Side-chain substitutions in a minibinder against a 2Fe-2S ferredoxin

A lone aromatic residue, a phenylalanine, stands out among the helices and loops that form the binding site on this target, a 2Fe-2S ferredoxin. It shares the surface with a leucine, two alanines and a number of polar and charged side chains.

Target sequence: MTNGPKYFRTSGHLLLCRGSSCQQRNSVLLHKALWNALERDGLAYYKQGGSVRLTDSGCLGACKFGPTLCVYRERDGQLEQAWYAGVDFPLARAVAQAVHEGGELPDQGRYGGSPDNAGNP

Starting binder, 80 residues: QLRALKRLILLLKKRPVSPDLRTYLNAAMNMVRYAENAGKKDEEYRKKYGGYSPQNHAIIFRHIAKMAGLSESEAAKLAQ

In the starting model, the binder's second helix lay against target Leu29, Ala33, Arg40 and Phe89. Its third helix touched target Lys32, and its fourth reached target Asn26, Leu29, Asp88 and Pro90. All structures and binding changes were computed predictions, not measurements. Each trial was made from, and compared with, the best design up to that point, called the current lead.

1. P19E with K48M left predicted binding about the same, and the starting design remained the current lead. Binder Glu19 kept the proline's packing and backbone hydrogen bond with target Arg40 and added a salt bridge to it. Binder residue 48 only grazed target Val28 and Lys32, whether lysine or methionine. The new charge pair may have done little more than repay the cost of shedding water.

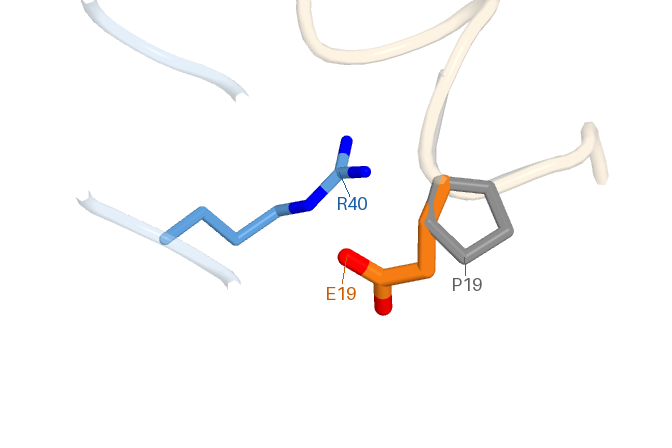
P19E beside target Arg40, with the old side chain in gray, the new in orange and target residues in blue. Each close-up shows one of several predicted models, with close polar atoms joined by dashes; the discussion ignores those that don't recur across predictions.

2. The pair P19R and D20E was predicted to bind far worse. Binder Arg19 formed a salt bridge with target Asp41 but gave up the proline's contacts with Arg40. Binder Glu20 lost the aspartate's salt bridges to target Arg40 and Arg93 while staying near the like charge of Asp41. Losing hold of Arg40 probably mattered, although both substitutions shared in that loss.

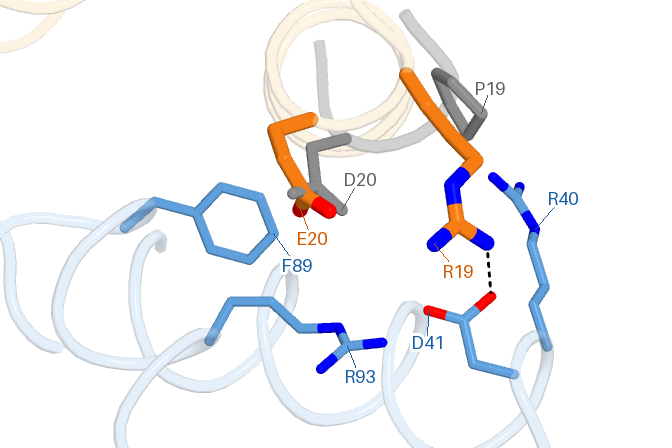
P19R and D20E with target Arg40, Asp41, Phe89 and Arg93.

3. With M31A and I59D, the design was predicted to bind better and became the current lead. Binder residue 31 had no steady target contact in either form, and residue 59 went from brushing target Gln24 and Arg25 to brushing Asn26. The pose shifted, bringing binder Tyr52 onto target Val28 and Leu29, and binder Gln55 onto target Gln23. Aspartate may suit this polar patch better than isoleucine, but the trial did not separate the substitutions.

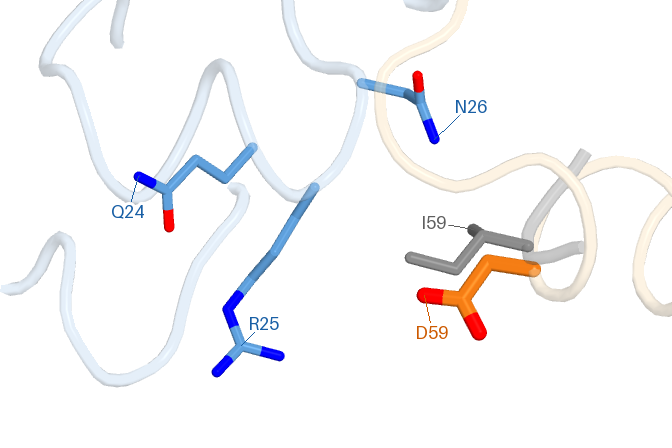
I59D near target Gln24, Arg25 and Asn26.

4. Combining D20E with I60A made predicted binding far worse, and the binder could no longer be placed reliably. In the current lead, binder Asp20 paired with target Arg40 and rested on Phe89, while binder Ile60 covered target Asn26 and Leu29. Lengthening the acid and trimming the isoleucine may have disturbed two parts of the interface at once.

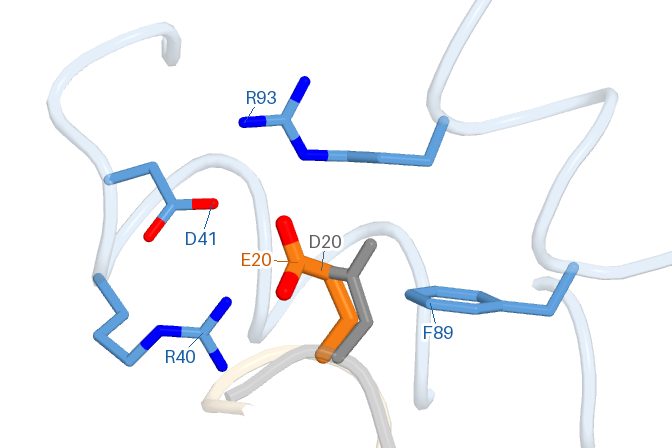
D20E with target Arg40, Asp41, Phe89 and Arg93.

5. A31M and H63R together made no appreciable difference to predicted binding and were not kept. Binder His63 had packed against target Asp88 and Pro90 and hydrogen-bonded to the Phe89 backbone, whereas Arg63 and the restored Met31 barely reached the target. In a shifted pose, binder Asp59 gained a hydrogen bond to target Asn26, perhaps offsetting the histidine's contacts and the packing lost by binder Tyr52 and Gln55.

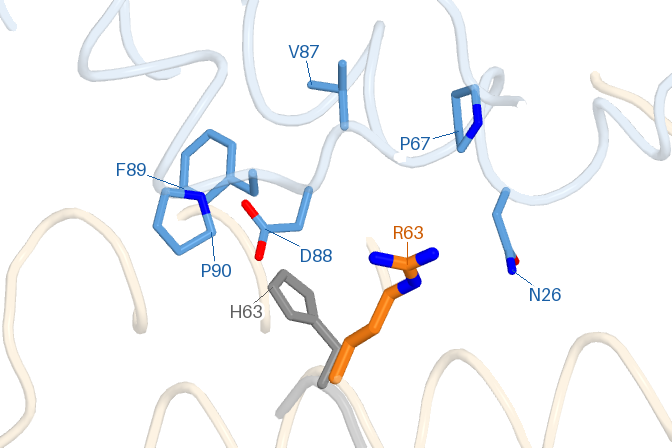
H63R among target Asn26, Pro67, Val87, Asp88, Phe89 and Pro90.

6. The variant carrying E43A and H63R was predicted to bind about as well as the current lead, which stayed in place. Binder residue 43 made no steady target contact before or after. Arg63 again replaced the histidine's contacts with glancing ones, and the bond from binder Asp59 to target Asn26 appeared again, suggesting a roughly even exchange.

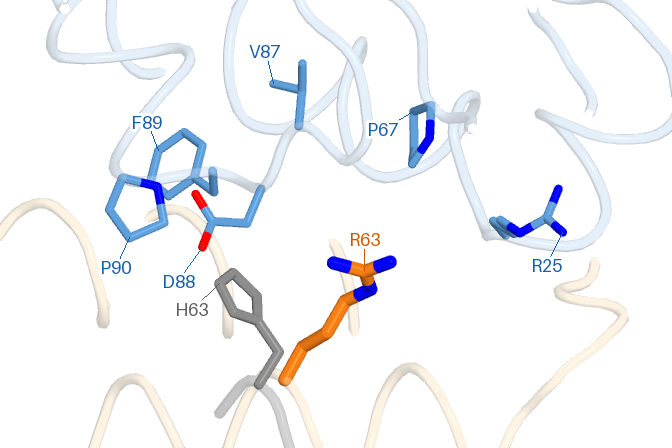
H63R with target Arg25, Pro67, Val87, Asp88, Phe89 and Pro90.

7. D20Q with Q55T was predicted to bind far worse, and no dependable pose emerged. Glutamine removed the charge with which binder Asp20 had paired with target Arg40. Threonine shortened binder Gln55, which had lain against target Gln23 and Gln24 and made a backbone hydrogen bond to Asn26. Either change could have been responsible.

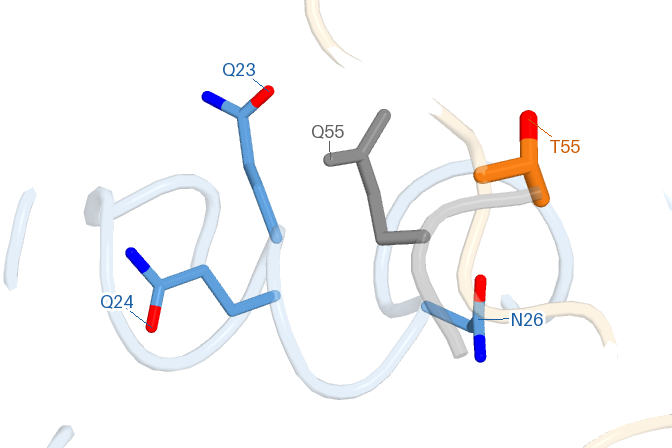
Q55T laid onto the earlier design's pose, with target Gln23, Gln24 and Asn26.

8. For Y24F and I60Y, the prediction was worse binding. Binder Phe24 still met target Leu29, Ala33 and Phe89, and binder Tyr60 still met target Asn26 and Leu29. Elsewhere, binder Tyr52 and Gln55 lost packing, while new contacts formed with target Lys32 and Gln24. A bulky ring at position 60 may have displaced its neighbours, though the missing hydroxyl at position 24 could also have contributed.

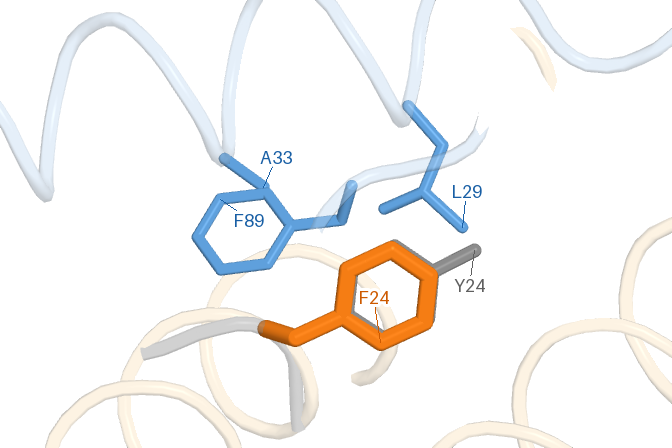
Y24F against target Leu29, Ala33 and Phe89.

9. Introducing A28L and H63N gave far worse predicted binding. Binder Leu28 touched target Leu29 as the alanine had, but binder Asn63 kept only faint contact with target Asp88, Phe89 and Pro90. Binder Tyr24 came off target Ala33, and binder Tyr52 and Gln55 also lost packing. Since replacing His63 with arginine had been tolerated, crowding by the leucine was a plausible, unproven cause.

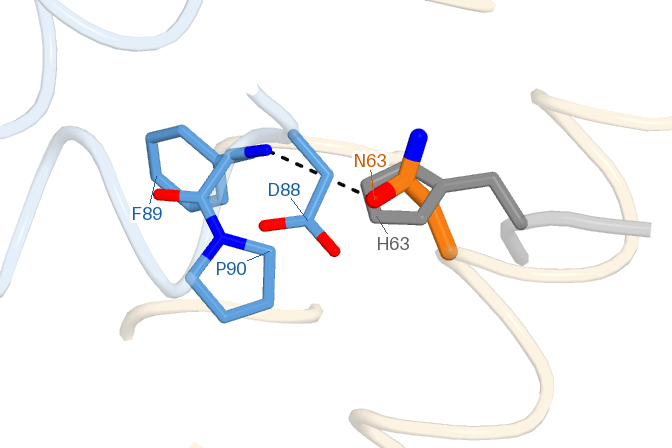
H63N beside target Asp88, Phe89 and Pro90.

10. A27V with H63R was predicted to bind better, and both were carried into the new current lead. Binder Ala27 had reached only target Ala33, whereas valine's two extra methyl groups extended the contact to Leu29 and Lys32. Binder Arg63 stayed peripheral and Asp59 bonded to target Asn26, although binder Ala28 and Tyr52 lost some packing. H63R had twice appeared without a net effect, so the valine probably supplied the gain.

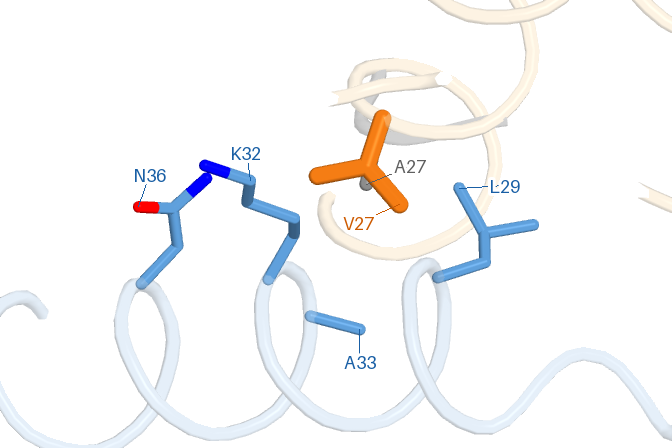
A27V with target Leu29, Lys32, Ala33 and Asn36.

11. The reversions V27A and D59I made the design bind far worse in the prediction. Binder residue 27 fell back to touching target Ala33 alone, and binder Ile59 could not make the aspartate's hydrogen bond to target Asn26. Contacts gained elsewhere, including a salt bridge from binder Asp20 to target Arg93, evidently did not compensate. This agreed with trials 3 and 10 without apportioning the loss.

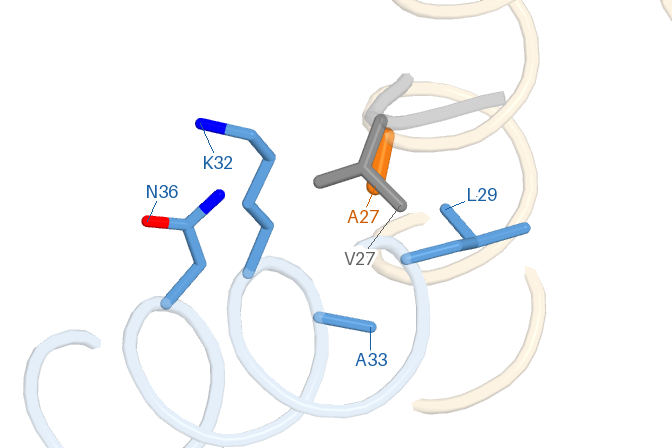
V27A with target Leu29, Lys32, Ala33 and Asn36.

12. On its own, D20R was predicted to bind far worse and left the binder's placement uncertain. It exchanged the acid that had paired with target Arg40 for a long, positive side chain. Repulsion from target Arg40 and Arg93, together with the added bulk, likely outweighed any attraction to nearby Asp41.

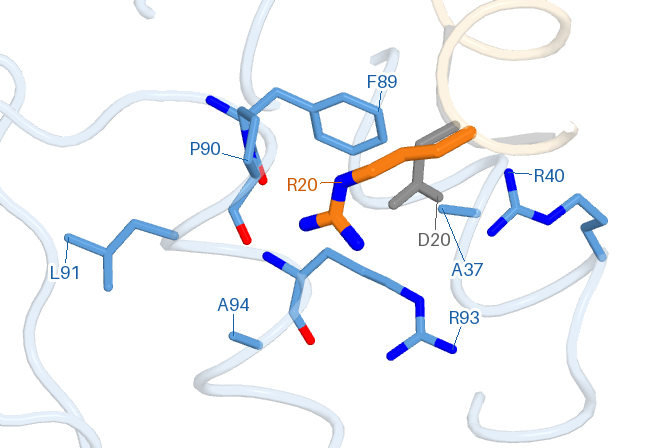
D20R laid onto the earlier design's pose, with target residues including Arg40, Phe89 and Arg93.

13. P19D and V27R led to far worse predicted binding, with no trustworthy model of the complex. Binder Pro19 had rested against target Arg40, and binder Val27 against target Leu29, Lys32 and Ala33. An acid at position 19 had been tolerated in trial 1, so suspicion fell mainly on placing a large, charged arginine in the valine's compact site beside a lysine.

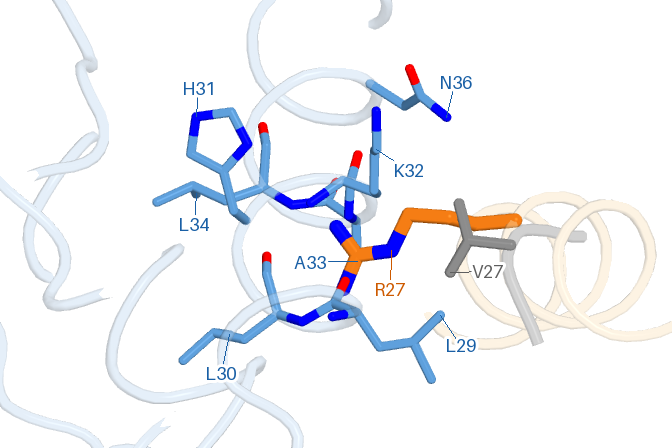
V27R laid onto the earlier design's pose, with target residues including Leu29, Lys32, Ala33 and Asn36.

14. Y24L with N56T was predicted to bind far worse. Binder Leu24 retained target Leu29 and Phe89 but missed Ala33, which the tyrosine had also covered. Binder Thr56 lost the backbone hydrogen bond to target Asn26, and binder Ile60 lost its packing there too. Both the nonpolar and the polar patch thus lost contacts, and either could explain the decline.

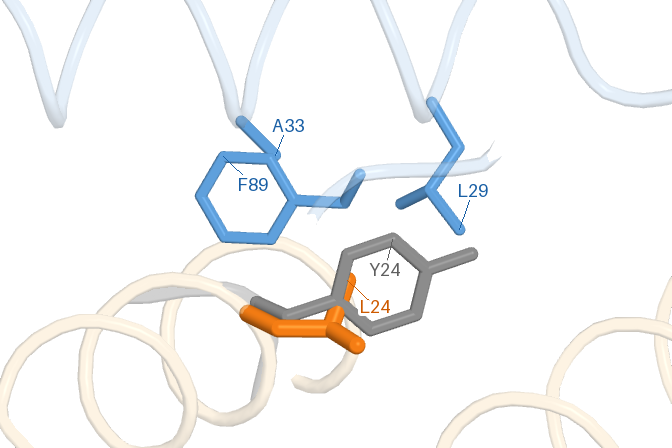
Y24L against target Leu29, Ala33 and Phe89.

15. When D20M was paired with N56Y, predicted binding was far worse and the pose was unresolved. Methionine could not reproduce the salt bridge from binder Asp20 to target Arg40, and tyrosine added bulk where binder Asn56 had made a backbone hydrogen bond with target Asn26. Without a reliable structure, the new contacts could not be assessed.

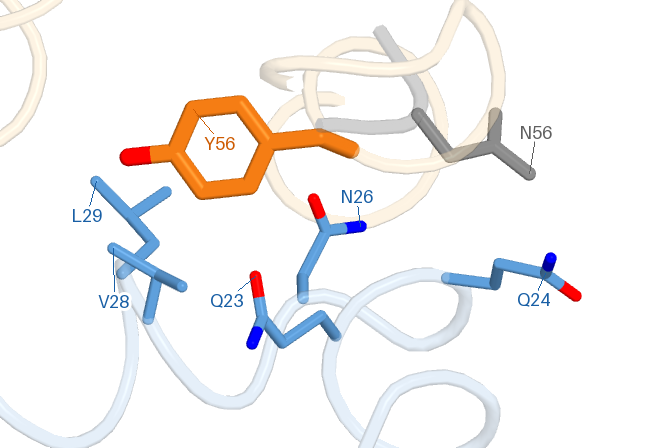
N56Y laid onto the earlier design's pose, with target Gln23, Gln24, Asn26, Val28 and Leu29.

16. The two tyrosines of N56Y and D59Y were predicted to make the design bind worse. Both rings lay against target Asn26, and binder Tyr56 also met target Gln24, but the hydrogen bonds from both positions to Asn26 disappeared. Binder Arg63 gained a salt bridge to target Asp88. Aromatic packing seemed a poor replacement for hydrogen bonding around this asparagine.

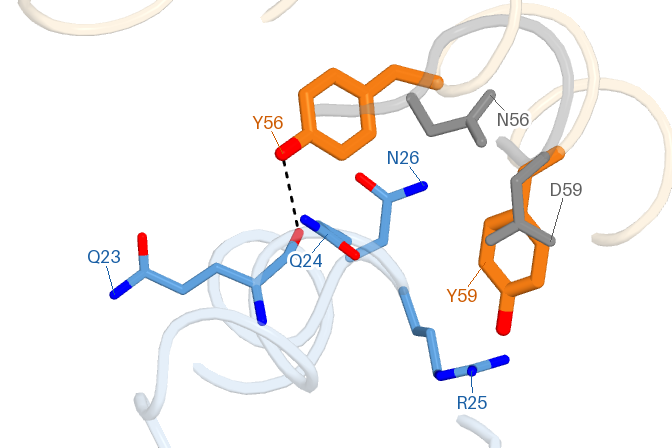
N56Y and D59Y with target Gln23, Gln24, Arg25 and Asn26.

17. A28K alone gave a design predicted to bind far worse. Binder Ala28 had just skimmed target Leu29, whereas the lysine formed a salt bridge with target Asp88 in a different pose. Taken with the leucine of trial 9, this suggested that the earlier arrangement had room only for a small side chain here.

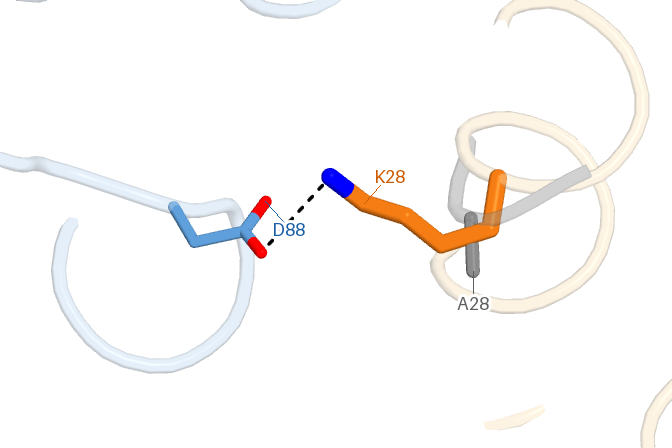
A28K and target Asp88, with the old binder laid onto the new pose.

18. With D20T and Y52P, the prediction was far worse binding and no credible pose. Threonine lacked the charge that binder Asp20 had offered target Arg40. Proline removed the binder ring that had lain on target Leu29 and Lys32, and may also have distorted its loop. The two effects could not be separated.

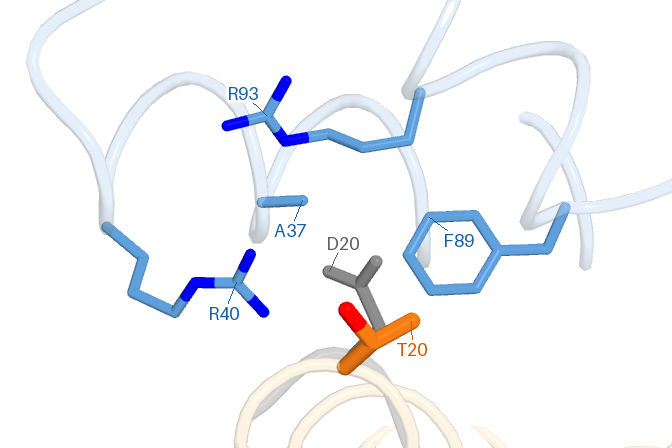
D20T laid onto the earlier design's pose, with target Ala37, Arg40, Phe89 and Arg93.

19. The single substitution I60T was predicted to bind better and was retained. Binder Ile60 had packed against target Asn26 and Leu29; threonine kept the Leu29 contact and hydrogen-bonded to Asn26. Having both a methyl and a hydroxyl probably suited it to this border between nonpolar and polar surface. Binder Tyr49 gained packing on target Lys32, binder Gly50 made a backbone hydrogen bond to target Arg18, and binder Tyr52 traded Lys32 for target Val28. Binder Asn56 lost its backbone bond to Asn26.

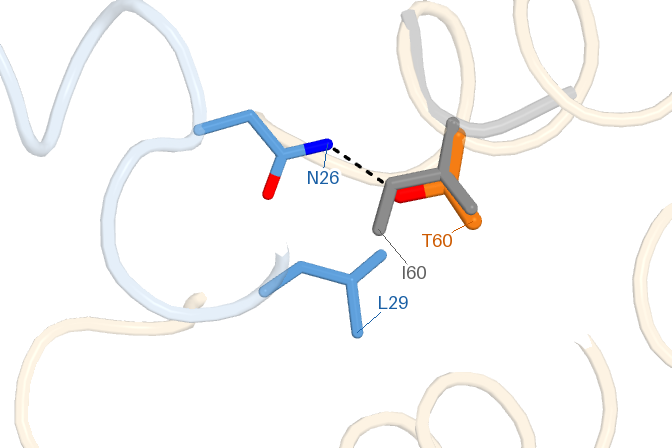
I60T beside target Asn26 and Leu29.

The design from trial 19 was the best overall. It carried A27V, M31A, I59D, I60T and H63R, had a confidently modelled interface, and was predicted to bind far better than the start.

Final sequence: QLRALKRLILLLKKRPVSPDLRTYLNVAMNAVRYAENAGKKDEEYRKKYGGYSPQNHADTFRRIAKMAGLSESEAAKLAQ

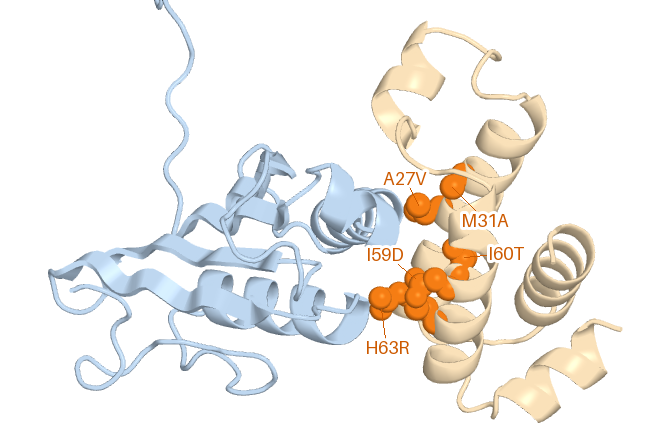
The final complex, with the target in pale blue, the binder in pale orange and side chains that differ from the start as orange spheres.

The predictions favored a binder with a nonpolar centre between two polar anchors. One anchor was binder Asp20, paired with target Arg40 and supported by binder Pro19 and Thr23. Every variant that replaced it fared far worse, even with glutamate, although only arginine was tried alone. In the centre, over target Leu29, Lys32, Ala33 and Phe89, the models favored an aromatic ring at binder position 24, a compact valine at 27 and a small alanine at 28, with binder Tyr49 and Tyr52 packing alongside. The other anchor was target Asn26, best met by short polar side chains: binder Asn56, Asp59 and Thr60. Binder position 63 accepted histidine or arginine. The predictions argued against losing the aspartate at 20, placing long or positive side chains at 27 or 28, and surrounding target Asn26 with bulky rings in place of hydrogen-bonding partners.